# Antibody Fv substitutions at the surface of a BrnT toxin

The target was a BrnT family toxin from Alphaproteobacteria.

Target sequence: MTFEWDDEKNTSNVAKHGLSFETACRIFEGVVISASDDRFDYGEVRTNSIGAIDGVAIVVVTHTDRNGRIRLISARPAKRKERARYAQALQERAQPG

Starting Fv, with heavy chain (HC) and light chain (LC) each numbered sequentially: VH: QVQLQESGPGLVKPSETLSLTCTVSGFSMSNLLIHWVRQAPGKGLEWLGVISGTGNTYYNTPFTSRLTISVDTSKNQFSLKLSSVTAADTAVYYCARAKFDYFDHWGQGTLVTVSS VL: EIVLTQSPDFQSVTPKEKVTITCRASQSVRIVLHWYQQKPDQSPKLLIKHASLLQSGIPSRFSGSGSGTDFTLTINSLEAEDAATYYCQQSLSRPFTFGQGTKLEIK

The two are predicted to dock like this:
Amino acid sequence: MTFEWDDEKNTSNVAKHGLSFETACRIFEGVVISASDDRFDYGEVRTNSIGAIDGVAIVVVTHTDRNGRIRLISARPAKRKERARYAQALQERAQPG
Amino acid sequence: QVQLQESGPGLVKPSETLSLTCTVSGFSMSNLLIHWVRQAPGKGLEWLGVISGTGNTYYNTPFTSRLTISVDTSKNQFSLKLSSVTAADTAVYYCARAKFDYFDHWGQGTLVTVSS
Amino acid sequence: EIVLTQSPDFQSVTPKEKVTITCRASQSVRIVLHWYQQKPDQSPKLLIKHASLLQSGIPSRFSGSGSGTDFTLTINSLEAEDAATYYCQQSLSRPFTFGQGTKLEIK
């Protein structure tokens, strides 16, 4: 899995959220919940992925596909409902059957 | 106003369990991470692990068999237990707050000496 | 594990001088490197986050630069209160690690 981003957007994301894209991309090492935003016709599909940094900090990463690479657009702390949705998804995966 | 305060016994005998608490005030648990970092006298800083306000943890590899970090949200308290201590565990122990990857608030630290 | 090596270990400095401390990582940490100041008998204090972003409340004489493996903390006009030990810390990968520290002492 390979990642890319605009360095200036990374800097602004750190200033706004205290979260670098280098740190945020670590969610893809574990379980992520993804949903596409199909309301836009930008010529590329945006995806919102909820995941955990080191299994501990829940964040939402907005990204798009660029020739098989994951391009990060923004990253932020997950809100309460998003954290609950992530926890529910983990429970469902832990109980296959 | 964000405050962190470590507390616990200053002296622990070898082979026993070191037990510390970190009492936290002035912030919401929802987006918060508490890290534990220690510093042996005259030495540098060593990262031990992290816990979220919901109890999820990650430990530094050498400590996984001896270290337990936990949270009691009703008391705004985080706890650290380190079992089977030796003189090598003598250190000042800090709890520190991070949003994600840097420590923007630190407790004052508490010295734990492991001695007979 | 990513090893951070600071240079120098110790430096005796005169007020108003420019001071430069370096941190070299054993592999790239990109920009995920932070600097802390620790005065005797005190807890560490965050100075610089993500290589170059000054923490709120820190005097502008402190600055940071670098990316990848080579990082620099600069104090542009040293003040007596800046006598302390300085640590770099990376959090790109687990475990989080600190440099061994650089002690600044006033002549």

All structures and binding outcomes here were predicted by computer, and none was measured.

## CDR-L1, CDR-L3 and CDR-H1

The predicted outcome of LC R30F was a large loss of binding. In the parent sequence, the best design so far, LC Arg30 lay against target Trp5 and Glu22, but the variant could not be placed reliably on the target. An aromatic ring was probably a poor replacement for a positive side chain beside a glutamate.

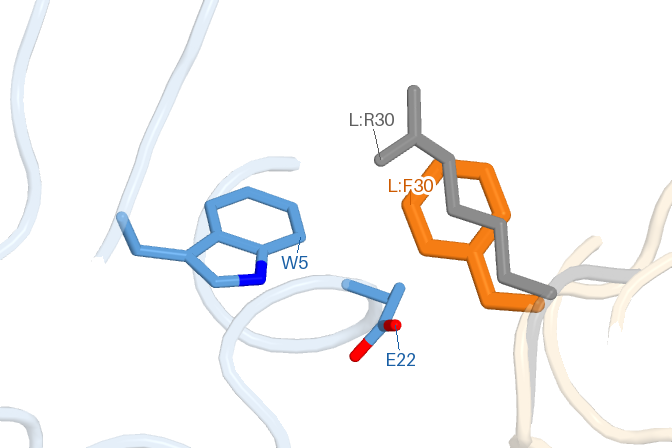
LC R30F overlaid on the parent's pose near target Trp5 and Glu22, with the old side chain gray, the new one orange and target residues blue. Each close-up shows one of several predicted models, with close polar atoms joined by dashes; the text counts only contacts that most of the models share.

The model suggested that LC S91I left affinity about where it was. LC Ser91 only grazed target Thr23 and Arg26. Isoleucine gained a backbone hydrogen bond with Arg26, while HC Phe100 lost contact with target Ile53. These changes may have cancelled, and the substitution was not kept.

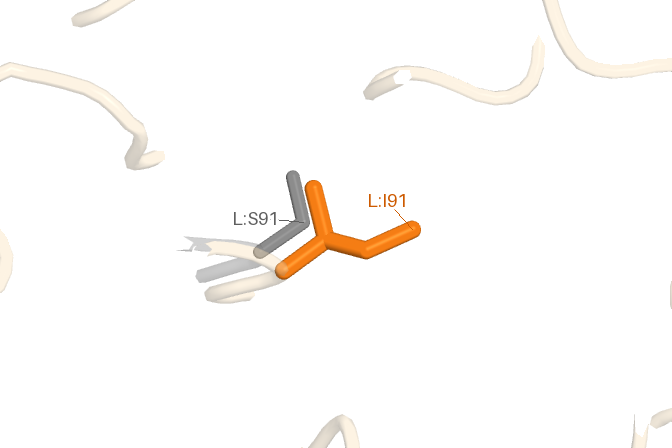
LC S91I, with no target residue close enough to be drawn.

With HC L33F in place, the binder was predicted to underperform the parent sequence. Both side chains rested on target Val56 and Ala57, so the larger ring found no new partner, and LC Arg94 lost its salt bridge to target Glu29. The extra bulk may have disturbed the fit.

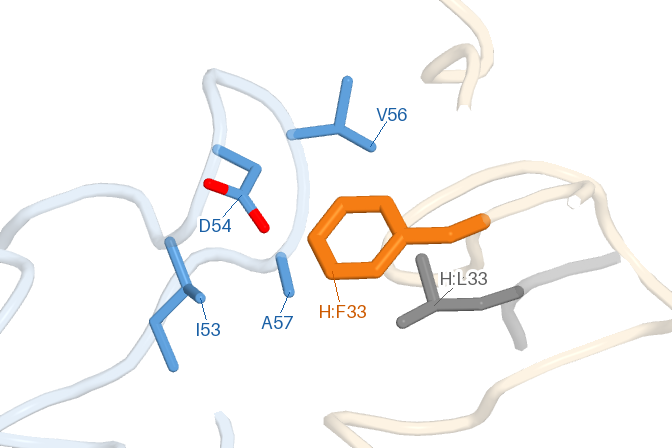
HC L33F beside target Ile53, Asp54, Val56 and Ala57.

When LC R30L was put into the binder, predicted affinity fell sharply. As with phenylalanine, no dependable binding arrangement emerged. The two variants suggested that hydrophobic surface alone could not replace arginine beside target Trp5 and Glu22, where its charge or reach probably mattered.

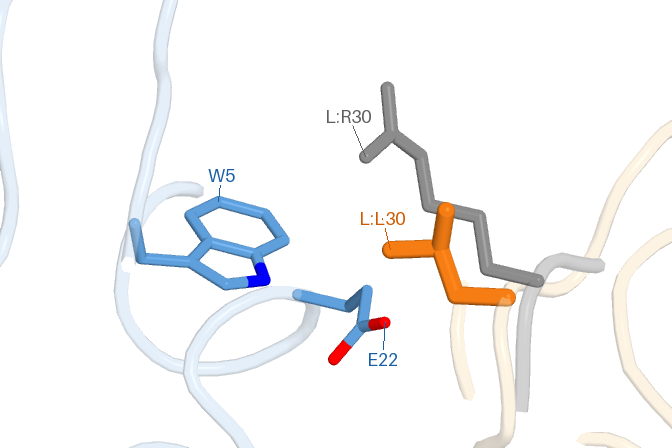
LC R30L overlaid on the parent's pose near target Trp5 and Glu22.

## CDR-H3 and CDR-L2

The computed outcome of HC F100S was a severe loss of binding. HC Phe100 had nestled among target Gly18, Leu19, Ile53, Ala57, Val59 and Pro77, and with serine the model found no convincing complex. A small polar side chain presumably left this nonpolar patch uncovered.

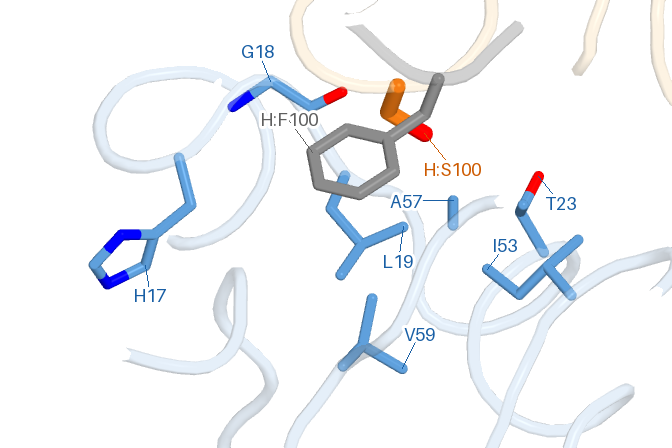
HC F100S among target His17, Gly18, Leu19, Thr23, Ile53, Ala57 and Val59.

The model suggested that LC L53Y left affinity lower than before. Tyrosine kept leucine's contact with target Val14 and added Thr11, and LC His50 reached target Ser20. However, HC Ser52 parted from target Val56, and HC Phe100 from target Ile53. Light-chain gains may have come at the expense of heavy-chain packing.

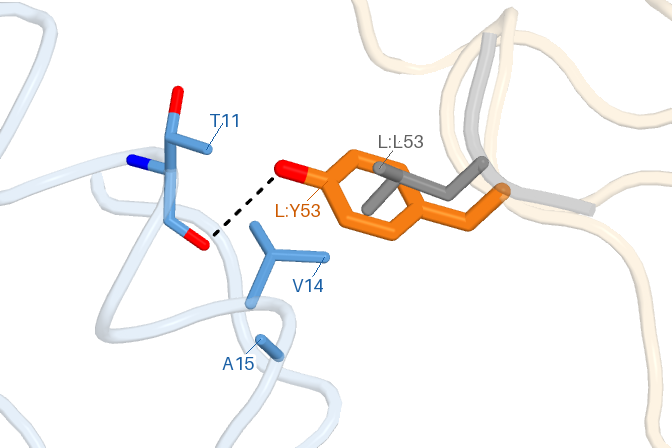
LC L53Y beside target Thr11, Val14 and Ala15.

With HC D101Q in place, the modelled binder fell far short of the parent sequence. HC Asp101 had formed a hydrogen bond with target Thr23, whereas the variant had no trustworthy placement. Glutamine can also form hydrogen bonds, so the site likely depended on aspartate's charge, its shorter length, or both.

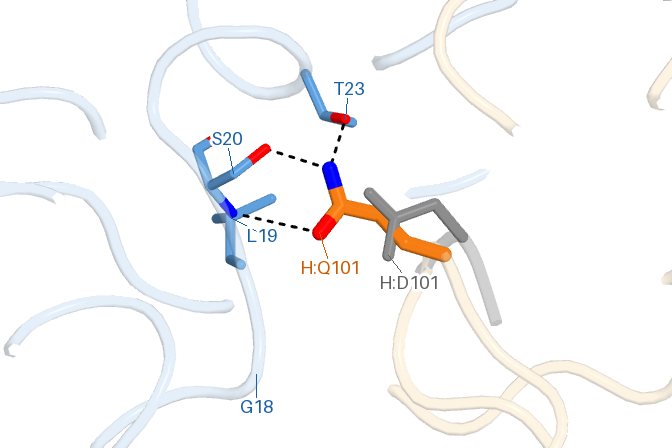
HC D101Q near target Gly18, Leu19, Ser20 and Thr23.

## The light chain opposite target Glu22, Arg26 and Glu29

When LC F96H was introduced, computed affinity fell. LC Phe96 had brushed target Arg26, but histidine made no consistent target contact, and the salt bridge between LC Arg94 and target Glu29 disappeared. Phenylalanine may have helped mainly by supporting its own loop.

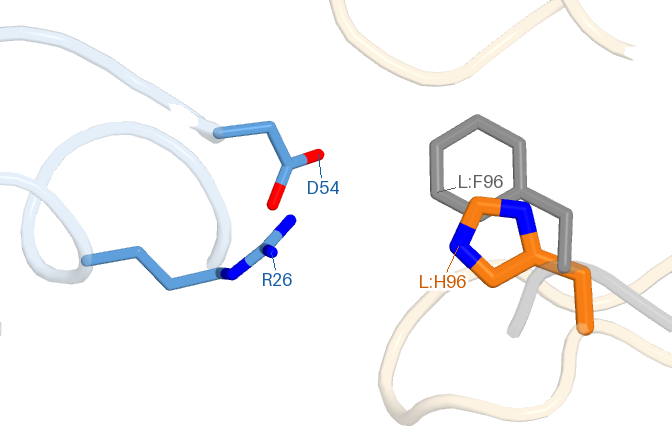
LC F96H near target Arg26 and Asp54.

The predicted outcome of LC R94K was no real change in binding. Like arginine, lysine lay against target Asp54, formed a salt bridge with it, and sat near the like charge of target Arg26. The bridge to target Glu29 was lost, as was the contact of HC Ser52 with target Val56, so both seemed dispensable here. The starting design remained the parent sequence.

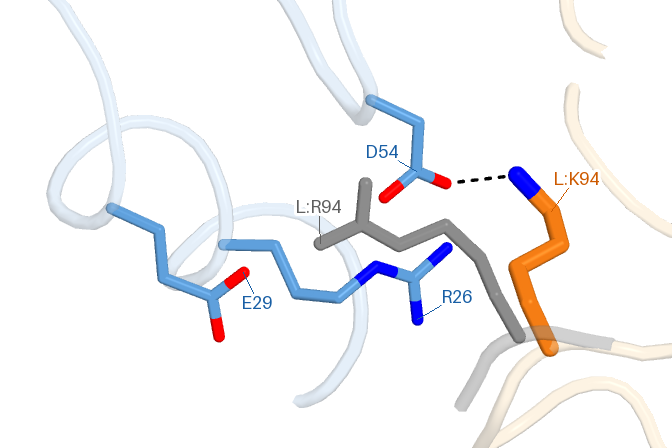
LC R94K among target Arg26, Glu29 and Asp54.

The model suggested that LC I31K left affinity higher than before. Isoleucine had packed against target Glu22, which lysine only skimmed. Elsewhere, LC His50 gained a hydrogen bond to Glu22 and LC Leu53 reached target Thr11, although LC Arg94 lost its bridge to target Glu29. Lysine formed no salt bridge itself, so the benefit may have come from general attraction to the glutamate or from the neighbors' new contacts. This variant became the parent sequence.

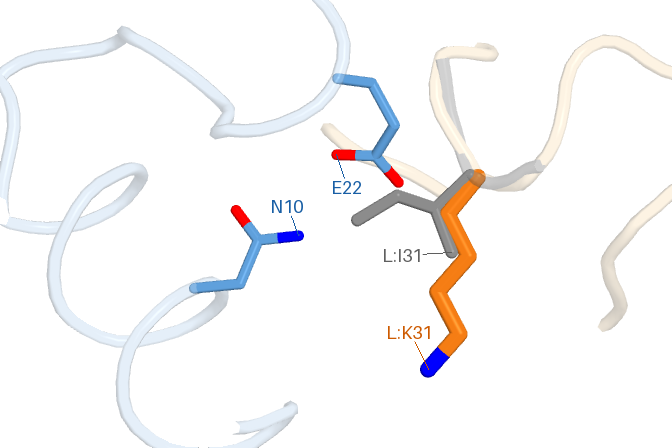
LC I31K near target Asn10 and Glu22.

With LC S93R in place, the binder was predicted to roughly match the new parent sequence. Serine had no lasting target contact. Arginine formed a salt bridge with target Glu29 but also pressed against positively charged target Arg26, and HC Ser52 lost target Val56. Repulsion may have offset attraction, and the substitution was set aside.

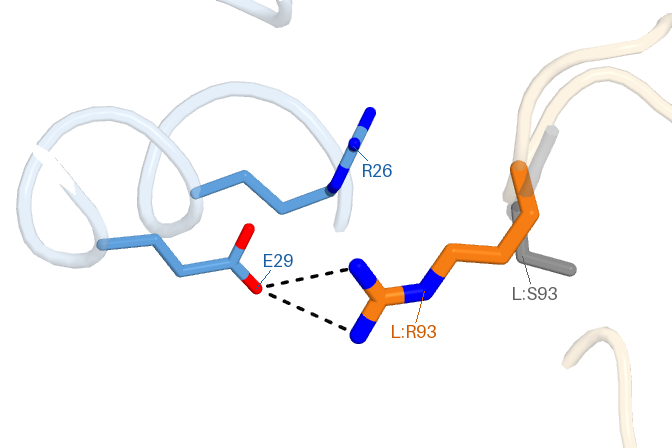
LC S93R near target Arg26 and Glu29.

When LC S91L was put into the binder, modelled affinity dropped. Serine's glancing contact with target Thr23 gave way to an equally faint one with Arg26. LC Lys31 gained a backbone hydrogen bond with target Glu22, and HC Asn56 replaced HC Val50 against target Val56. These contacts did not clearly explain the decline.

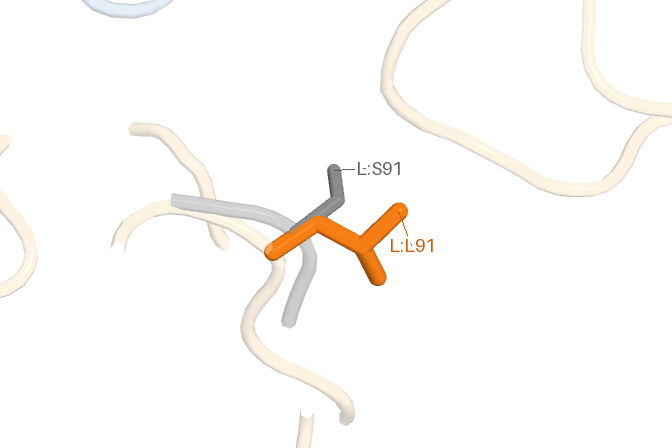
LC S91L, with no target residue near enough to show.

## Polar contacts across the interface

The expected outcome of HC D101P was a major loss of binding. In the current parent sequence, HC Asp101 made hydrogen bonds to the backbone and side chain of target Ser20 and to Thr23, against which it also packed. The proline variant gave no reliable complex. Proline lacks a polar side chain and constrains the backbone, but the similar result with glutamine pointed to the missing carboxylate as a shared cause.

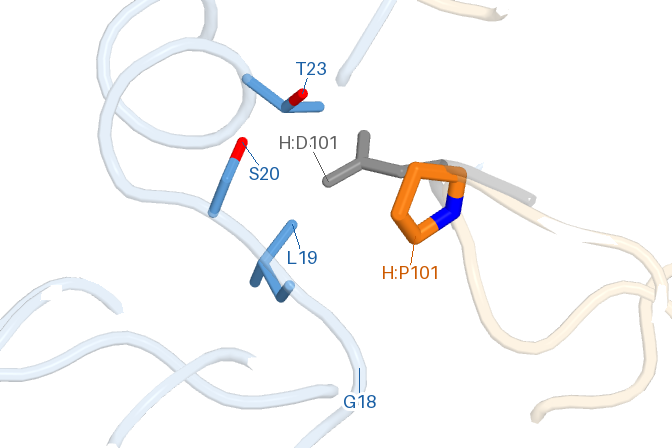
HC D101P near target Gly18, Leu19, Ser20 and Thr23.

The model indicated that HC T54D raised affinity. Threonine had made no persistent target contact, whereas aspartate formed a salt bridge with target Arg83. HC Asn56 also met target Val56, while LC Leu92 lost target Glu22. Giving an unused position a complementary charge was the likely source of the gain. The substitution joined LC I31K in the parent sequence.

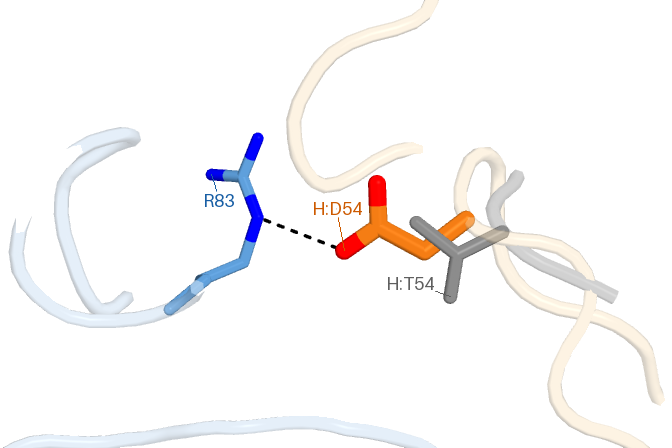
HC T54D beside target Arg83.

With LC S93R added to this updated parent sequence, predicted binding again stayed about level. Where serine had no regular partner, arginine once more bridged to target Glu29 while lying against target Arg26. HC Lys99 also reached target His17, and HC Phe100 reached target Thr23 and Ile53. The neighboring positive charges may again have cancelled any benefit, and the substitution was not carried forward.

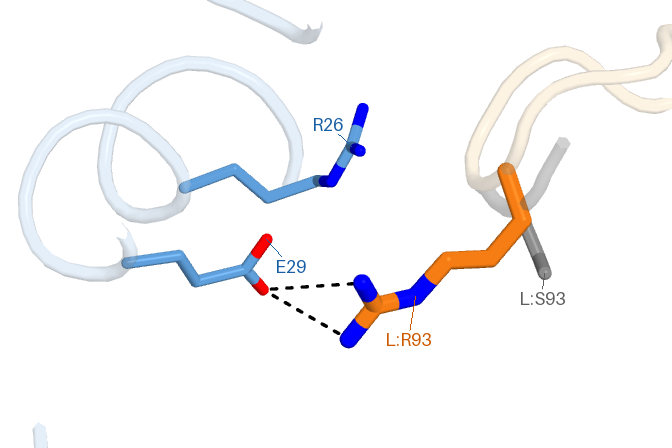
LC S93R in the updated parent sequence, near target Arg26 and Glu29.

## The interface as a whole

The best design combined LC I31K with HC T54D. Its interface was modelled with confidence, and it was predicted to bind far better than the starting Fv.

Final sequence: VH: QVQLQESGPGLVKPSETLSLTCTVSGFSMSNLLIHWVRQAPGKGLEWLGVISGDGNTYYNTPFTSRLTISVDTSKNQFSLKLSSVTAADTAVYYCARAKFDYFDHWGQGTLVTVSS VL: EIVLTQSPDFQSVTPKEKVTITCRASQSVRKVLHWYQQKPDQSPKLLIKHASLLQSGIPSRFSGSGSGTDFTLTINSLEAEDAATYYCQQSLSRPFTFGQGTKLEIK

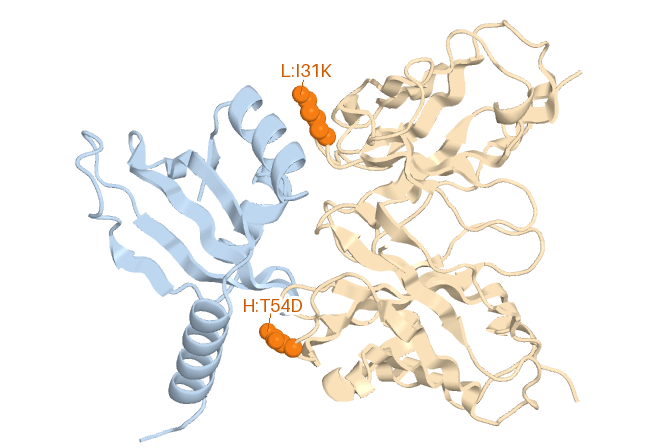
The final complex, with the target pale blue, the binder pale orange, and the side chains from LC I31K and HC T54D as orange spheres.

The predictions favored keeping three anchors: a large hydrophobic ring at HC Phe100 for the patch around target Leu19, Ala57, Val59 and Pro77; a short carboxylate at HC Asp101 for target Ser20 and Thr23; and a long positive side chain at LC Arg30 beside target Glu22. Every replacement tried at these positions sharply reduced predicted binding.

Around the anchors, the predictions favored complementary charge: lysine at LC 31 near target Glu22, aspartate at HC 54 opposite target Arg83, and either arginine or lysine at LC 94 against target Asp54. They argued against enlarging HC Leu33 or LC Leu53 to the aromatics tried, and against replacing LC Phe96 with histidine. Bulkier aliphatic side chains at LC Ser91 were neutral or harmful in the model, and arginine at LC 93, whose salt bridge placed it beside the like charge of target Arg26, brought no predicted advantage.